Interviewer: What is the target, and where does the binder sit?

Designer: It is a sensory transduction regulator from Pseudonocardiaceae, possibly one domain of it. A nanobody is modeled against a largely hydrophobic site formed by strands, loops and a helical stretch. All structures and binding effects here are computed estimates, untested by experiment.

Interviewer: The target sequence is: MNTEAADTAELLSRAREALETYLEVHVDDDGALTFSHNGVPCVIQSTQLAEGLTVLSLTCVVGWDLPDDPAFAAKAAERAGQGLFGTLGVQHAERGLDLTLRYAFPAQGLEISALGTLLMLVVSTASQLRAELT

The starting nanobody is: QVQLVESGGGLVQPGGSLRLSCAASGFTFSELDMNWYRQVPGQGLEWVTSIFPQGLTLYADSVKGRFTVSRDNPKSTVSLQMNSLKPEDTGVYYCMALVQSPPLSIHWGQGTQVTVSS

In silico complex, binder last:
Amino acid sequence: MNTEAADTAELLSRAREALETYLEVHVDDDGALTFSHNGVPCVIQSTQLAEGLTVLSLTCVVGWDLPDDPAFAAKAAERAGQGLFGTLGVQHAERGLDLTLRYAFPAQGLEISALGTLLMLVVSTASQLRAELT
Amino acid sequence: QVQLVESGGGLVQPGGSLRLSCAASGFTFSELDMNWYRQVPGQGLEWVTSIFPQGLTLYADSVKGRFTVSRDNPKSTVSLQMNSLKPEDTGVYYCMALVQSPPLSIHWGQGTQVTVSS
Repeated sequence: MNTEAADTAELLSRAREALETYLEVHVDDDGALTFSHNGVPCVIQSTQLAEGLTVLSLTCVVGWDLPDDPAFAAKAAERAGQGLFGTLGVQHAERGLDLTLRYAFPAQGLEISALGTLLMLVVSTASQLRAELT
Repeated sequence: QVQLVESGGGLVQPGGSLRLSCAASGFTFSELDMNWYRQVPGQGLEWVTSIFPQGLTLYADSVKGRFTVSRDNPKSTVSLQMNSLKPEDTGVYYCMALVQSPPLSIHWGQGTQVTVSS
């Protein structure tokens, strides 16, 4: 019996239910959830860290093809230091800088309303960061 | 090393109150997601409440209005005030810290027993 696969599938199903109150969610072939909010593409994946402890990982692409400019990188770093729901990352890509917000949390046992609140807080943070930094 | 230590459990009558405390060390505490879970005999772990660095608090429906979570960042402690206790609240209460830094990690205390009974 593969309890990990059942736990991750159950958690993703609950996350989908929680998010569909707010936005349209798609399910990829591997079970990951994808959606977009205010122009920010987002992905939710699930991973078991320990027996009975399954986490959701949310990645929001805040911006892409951004100027490779030290002033911008400094601004992004300063904003990250002010405390966010999530970890703001800056990555070099072919056409400039990509900006991502990542957050992971143990979602097993959270009620649908609590799960929705937390997910939407992160998604809204990502949308605000996009407005602020791009 | 990272440590979480719970205290404040005990035996209390229905309708009574207890205050649990969780002391953290070996972390940058002000940036942690802090959580309380409980284990009821014969059942798995049940999420009770969470408190986040930005001040957001979340509660399970079964404890809303009766339990209040708080944190004291200078003292690296999180507290759980439990009022109007019911027999259904009996269990071992665990403090849990989630560290977002790669790699993601979850840290548990050893638990404190709460027994609500006449």

Numbering is sequential along each chain, with no antibody scheme, and the reference is the best design so far. How does L58→N + I106→Y stack up against the start?

Designer: Far behind it in predicted binding. The binder's L58, in CDR2, rests on target A114, while I106, in CDR3, meets target L49 and L53. The variant has no reliable pose. Either added polarity or added bulk could upset these nonpolar contacts.

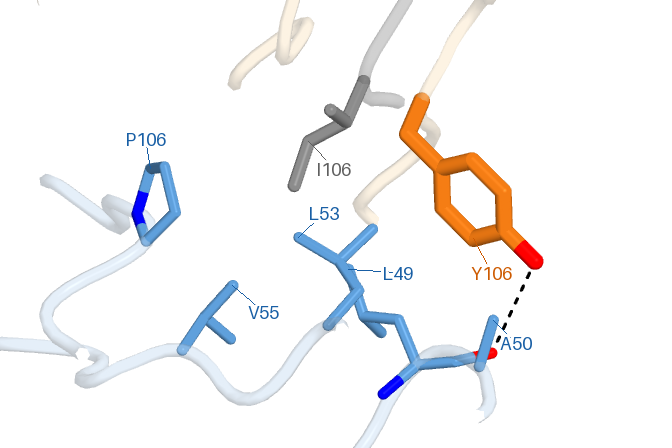
I106→Y, with the old side chain gray, the new one orange, and target residues including L49, L53 and V55 blue. Each close-up shows one of several predicted models, with close polar atoms joined by dashes; the text counts only contacts that most of the models share.

Interviewer: Does L104→F + I106→R improve affinity?

Designer: No, predicted affinity drops sharply. In the reference, CDR3's L104 lies against target A104. The variant cannot be placed confidently, but I suspect a charged arginine is poorly suited to the target leucines that I106 touches.

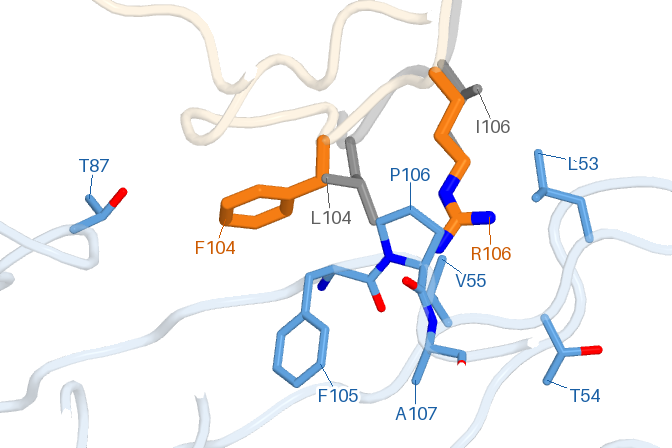
L104→F + I106→R laid onto the earlier pose, near target L53, V55, F105 and P106.

Interviewer: Can L104→I out-bind the reference?

Designer: No, it is predicted to tie, so the start stays. Isoleucine branches closer to the backbone and only grazes target A104, suggesting that this contact matters little in the starting design.

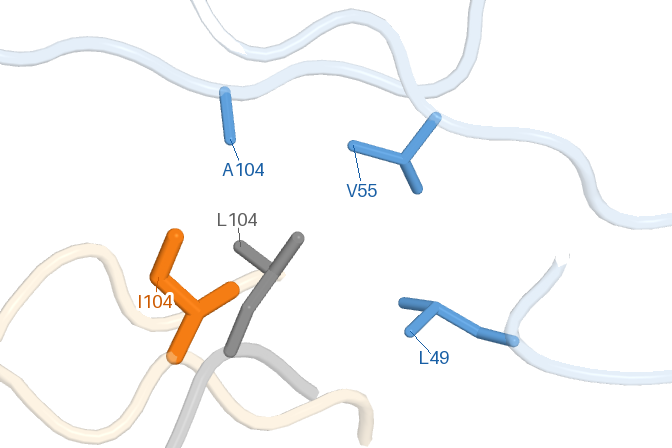
L104→I beside target L49, V55 and A104.

Interviewer: What happens to binding with L56→T + Q100→K?

Designer: It is expected to deteriorate greatly. CDR2's L56 only brushes target L121, but CDR3's Q100 lies against target Y103 and hydrogen-bonds to the backbone of target A104. Lysine replaces that amide with a charge, which may be costly, though there is no dependable pose to show it.

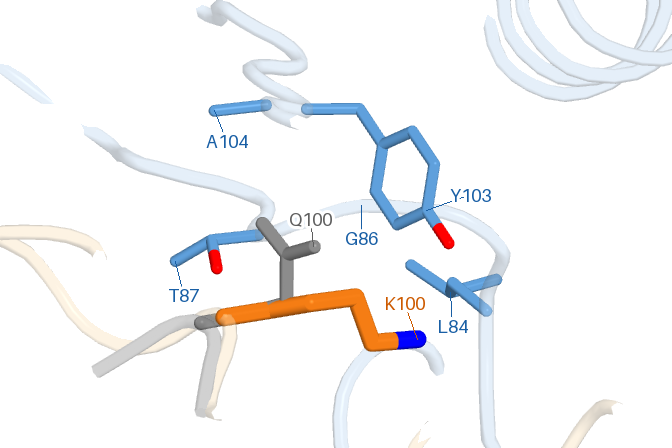
Q100→K laid onto the earlier pose, near target T87, Y103 and A104.

Interviewer: Does P53→I + S101→G reduce the binder's hold?

Designer: No, the predicted hold becomes much firmer, and this becomes the reference. In CDR2, P53 has no steady target contact, whereas I53 reaches target F85. Binder M96 also gains contact with target L53. Position 101 in CDR3 has no lasting contact either way. New hydrophobic packing or altered loop flexibility could help, but neither mutation is tested alone.

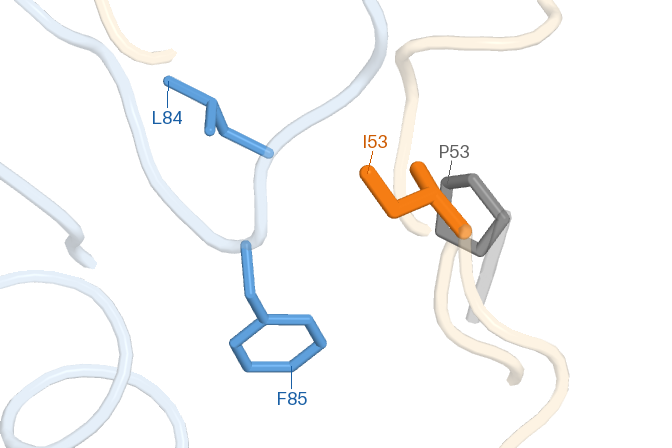
P53→I beside target L84 and F85.

Interviewer: How does L56→W + L58→I stack up against that reference?

Designer: Far behind it in the predictions. W56 keeps leucine's contacts with target T117 and L118 and adds L121. However, L58 touches target L110, A114 and L118, and I58 retains only L110. Losing that helix packing may outweigh the gain, or tryptophan may be too bulky.

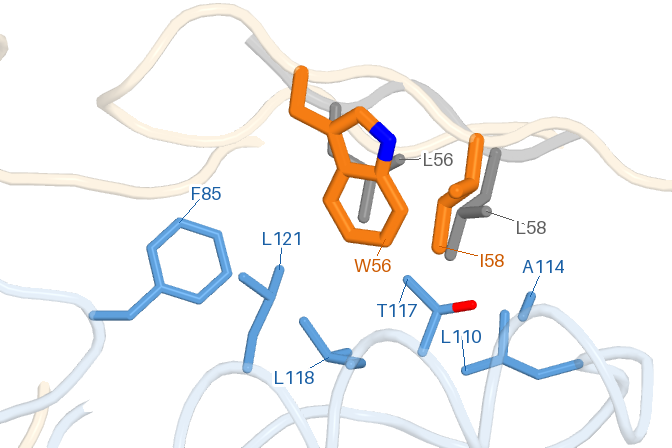
L56→W + L58→I beside target L110, A114, T117, L118 and L121.

Interviewer: Does F52→W + G101→V improve affinity?

Designer: No, computed affinity falls steeply. CDR2's F52 sits among target F85, Y103 and L118, while W52 keeps L118 and trades the others for F105. Binder Q54 gains packing and a backbone hydrogen bond at target L84, but binder L58 leaves target A114 and binder M96 leaves target P106. The larger ring may shift the interface. V101 still makes no steady contact, though it could restrict its loop.

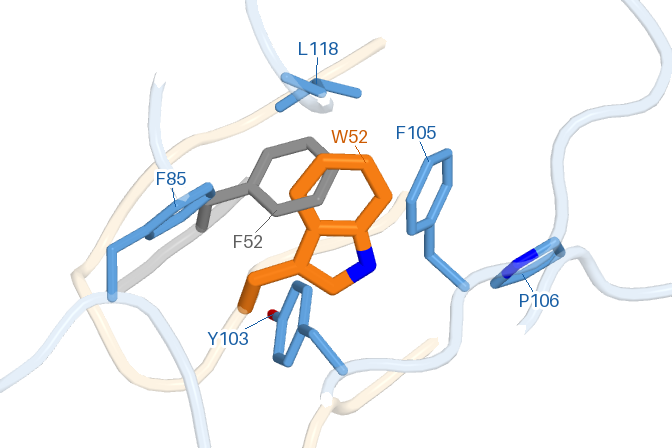
F52→W beside target F85, Y103, F105 and L118.

Interviewer: Can F52→Y out-bind the reference?

Designer: Yes, it is predicted to, and Y52 is carried forward. Tyrosine stays against target F85 and L118 but gives up target Y103. It preserves the ring while adding a hydroxyl, yet no new hydrogen bond appears, so the contacts do not explain the gain.

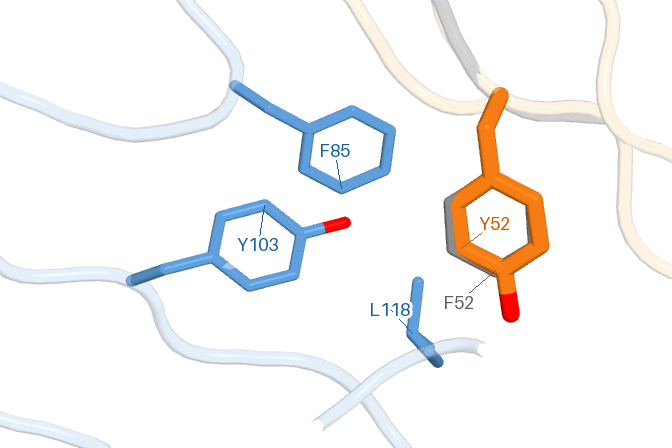
F52→Y beside target F85, Y103 and L118.

Interviewer: What happens to binding with Y52→M?

Designer: It probably deteriorates, according to the model. Methionine touches the same target residues, F85 and L118, while binder L98 loses target V55. A flexible chain may fill this space less well than a rigid ring of suitable size.

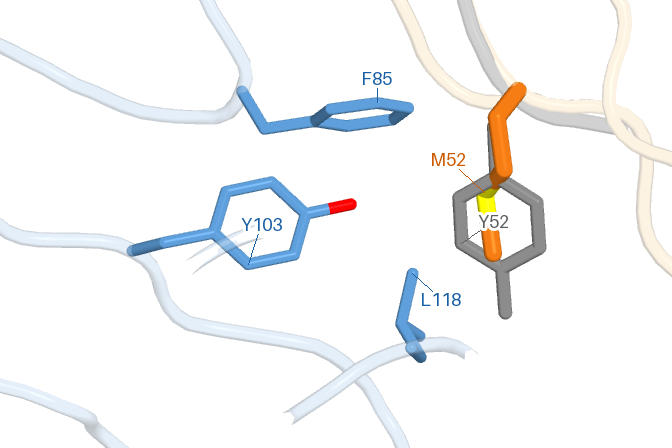
Y52→M beside target F85, Y103 and L118.

Interviewer: Does Y52→M + Q100→L reduce the hold?

Designer: Yes, the predicted hold is greatly reduced, and no trustworthy pose emerges. Q100 lies against target Y103 and A104, and leucine's side chain cannot replace its hydrogen bond to the A104 backbone. Since Y52→M alone costs less, Q100→L probably adds harm.

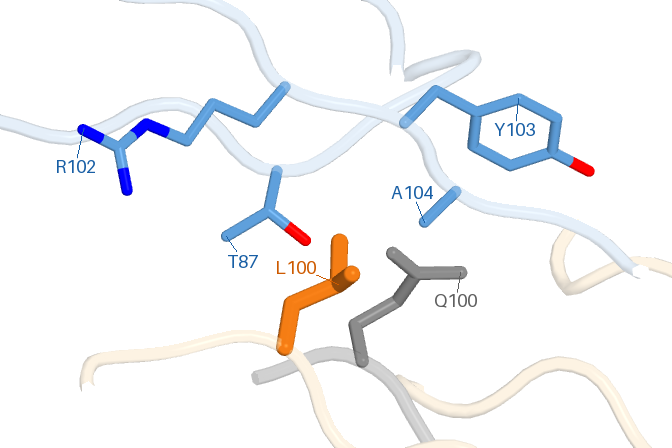
Q100→L beside target T87, Y103 and A104.

Interviewer: How does M96→Y stack up against the reference?

Designer: Behind it in predicted binding. Both side chains at this CDR3 position meet target L53 and P106. The binder's framework even gains hydrogen bonds, from Y37 to the backbone of target Q108 and from the D61 backbone to target E111. These contacts leave the decline unexplained.

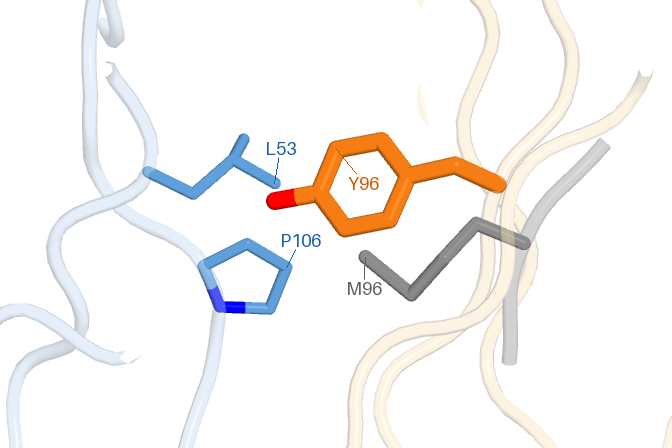
M96→Y beside target L53 and P106.

Interviewer: Does L98→Y + I106→V improve affinity?

Designer: Yes, predicted affinity improves, and both mutations enter the reference. CDR3's L98 touches target V55, A104, F105 and P106. Y98 keeps the last two and adds packing and a hydrogen bond with target Y103. The smaller V106 keeps target L53 but loses L49.

Elsewhere, framework W47 gains target E111 and A114, binder Q54 hydrogen-bonds to the backbone of target L84, and binder M96 loses target L53. A ring with a hydroxyl plausibly suits this aromatic patch, but the credit belongs to the pair.

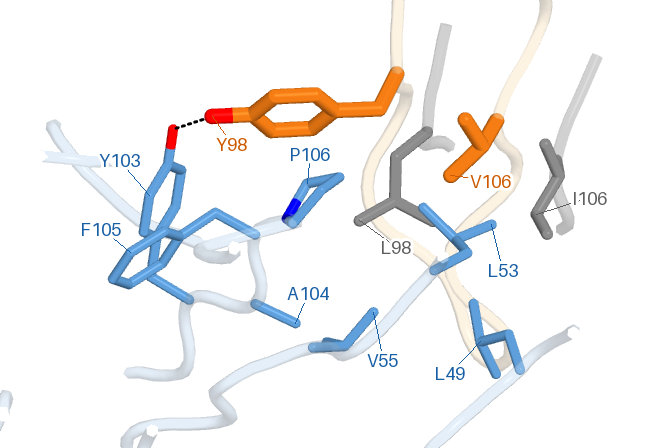
L98→Y + I106→V beside target L49, L53, Y103, F105 and P106.

Interviewer: Can I53→F + L104→V out-bind that reference?

Designer: No, it is predicted to fall far short. Binder position 53 merely skims target L84 with either side chain. L104, however, now spans target L49, V55, A104, F105 and P106, and the shorter valine holds none steadily. Binder Y98 gains target A104 but loses its hydrogen bond, and W47 loses target E111 and A114. Reach at 104 seems important in this reference, although F53 may share the blame.

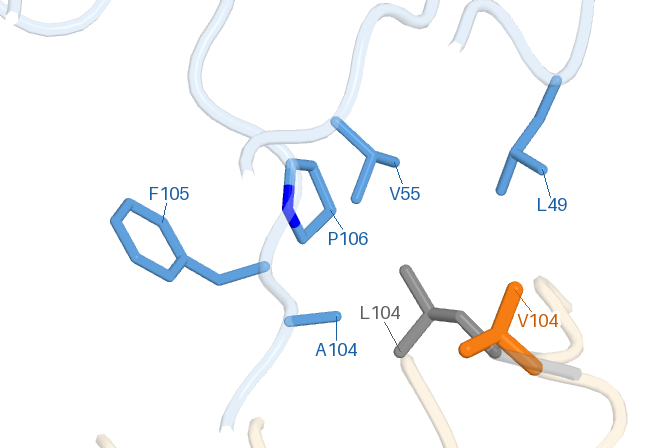
L104→V beside target L49, V55, A104, F105 and P106.

Interviewer: What happens to binding with D33→S + L58→F?

Designer: Modeled binding deteriorates severely, leaving the pose uncertain. CDR1's D33 hydrogen-bonds to target Y103, and L58 rests on target A114 and T117. Serine may be too short for that bond, and phenylalanine may crowd the helix.

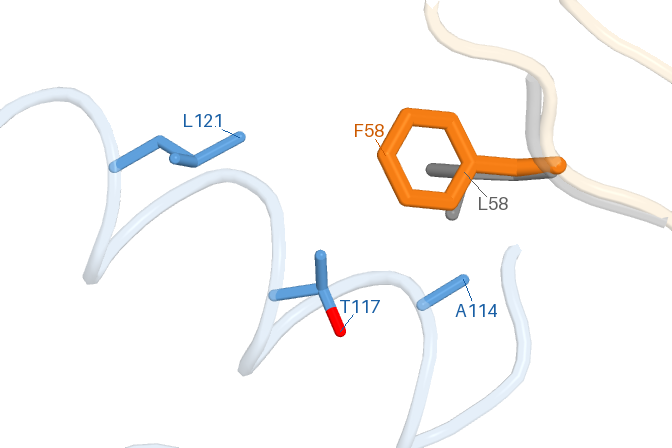
L58→F laid onto the earlier pose, near target A114, T117 and L121.

Interviewer: Does D33→S + Q54→F reduce the hold?

Designer: Yes, the expected hold is far weaker, again without a reliable pose. CDR2's Q54 leans on target F85 and bonds to the backbone of target L84, a bond that a phenyl ring cannot supply. Both trials with D33→S fare badly, which casts suspicion on it without isolating it.

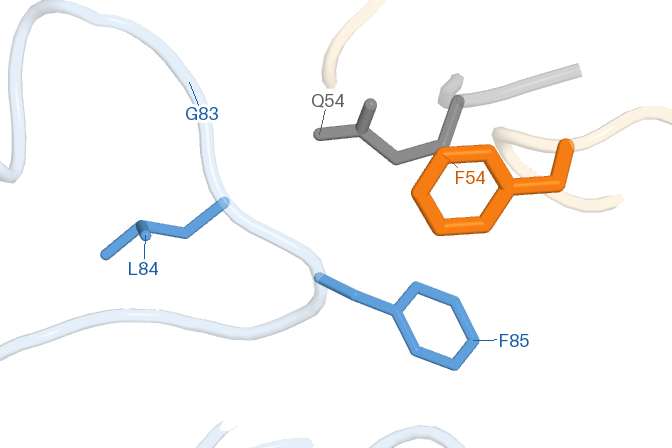
Q54→F beside target G83, L84 and F85.

Interviewer: How does I53→L + Q54→E stack up against the reference?

Designer: Far behind it, by prediction. The binder's new L53 only grazes target L84 and F85, little more than I53 does. E54 loses glutamine's bond and packing and just brushes target G83. Glutamate's side chain cannot donate a hydrogen bond to a backbone carbonyl, which may explain this. Binder Y98 also loses its bond to target Y103, W47 loses target E111, and L104 loses target V55.

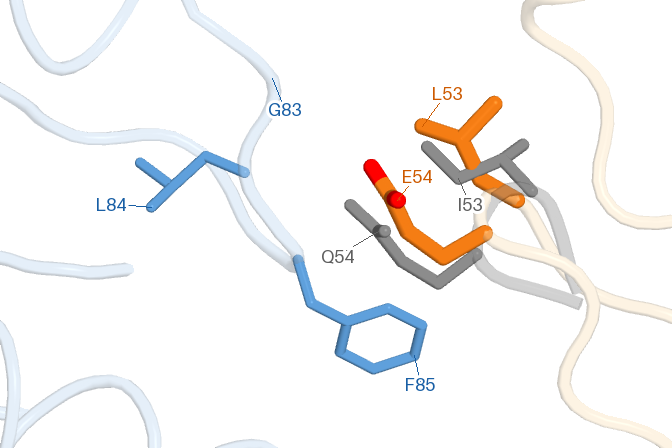
I53→L + Q54→E beside target G83, L84 and F85.

Interviewer: Which design comes out best overall?

Designer: The one carrying F52→Y + P53→I + L98→Y + S101→G + I106→V. It is predicted to bind far better than the start, with a confidently modeled interface.

Its sequence is: QVQLVESGGGLVQPGGSLRLSCAASGFTFSELDMNWYRQVPGQGLEWVTSIYIQGLTLYADSVKGRFTVSRDNPKSTVSLQMNSLKPEDTGVYYCMAYVQGPPLSVHWGQGTQVTVSS

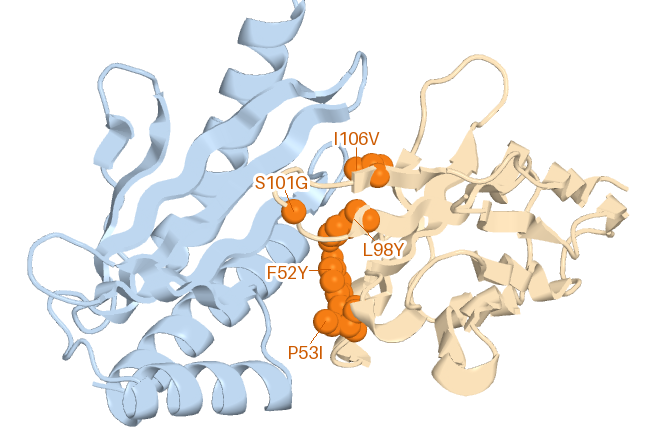
The whole final complex, with the target pale blue, the binder pale orange, and side chains that differ from the start as orange spheres.

Interviewer: What does this target want from a binder?

Designer: The predictions favor closely fitted hydrophobic packing supported by a few hydrogen bonds. Against target F85 and L118, binder position 52 does best with tyrosine, ahead of phenylalanine and methionine. Binder L56, L58 and W47 cover the helix. Across the target's strands, the favored CDR3 has methionine at 96, tyrosine at 98, leucine's reach at 104 and a small nonpolar residue at 106. Binder I53 and G101 are favored together, despite little direct contact in the final model.

For polar contacts, the predictions favor binder D33 and Y98 bonding to target Y103, and neutral glutamines at 54 and 100 bonding to the target backbone at L84 and A104. They disfavor tyrosine at 96, and variants that replace D33 or those glutamines, alter L58, shorten L104, put tryptophan at 52 or 56, or bring bulk or charge to 106. Most of those warnings come from paired mutations, so they are firmer for the combinations than for any single change.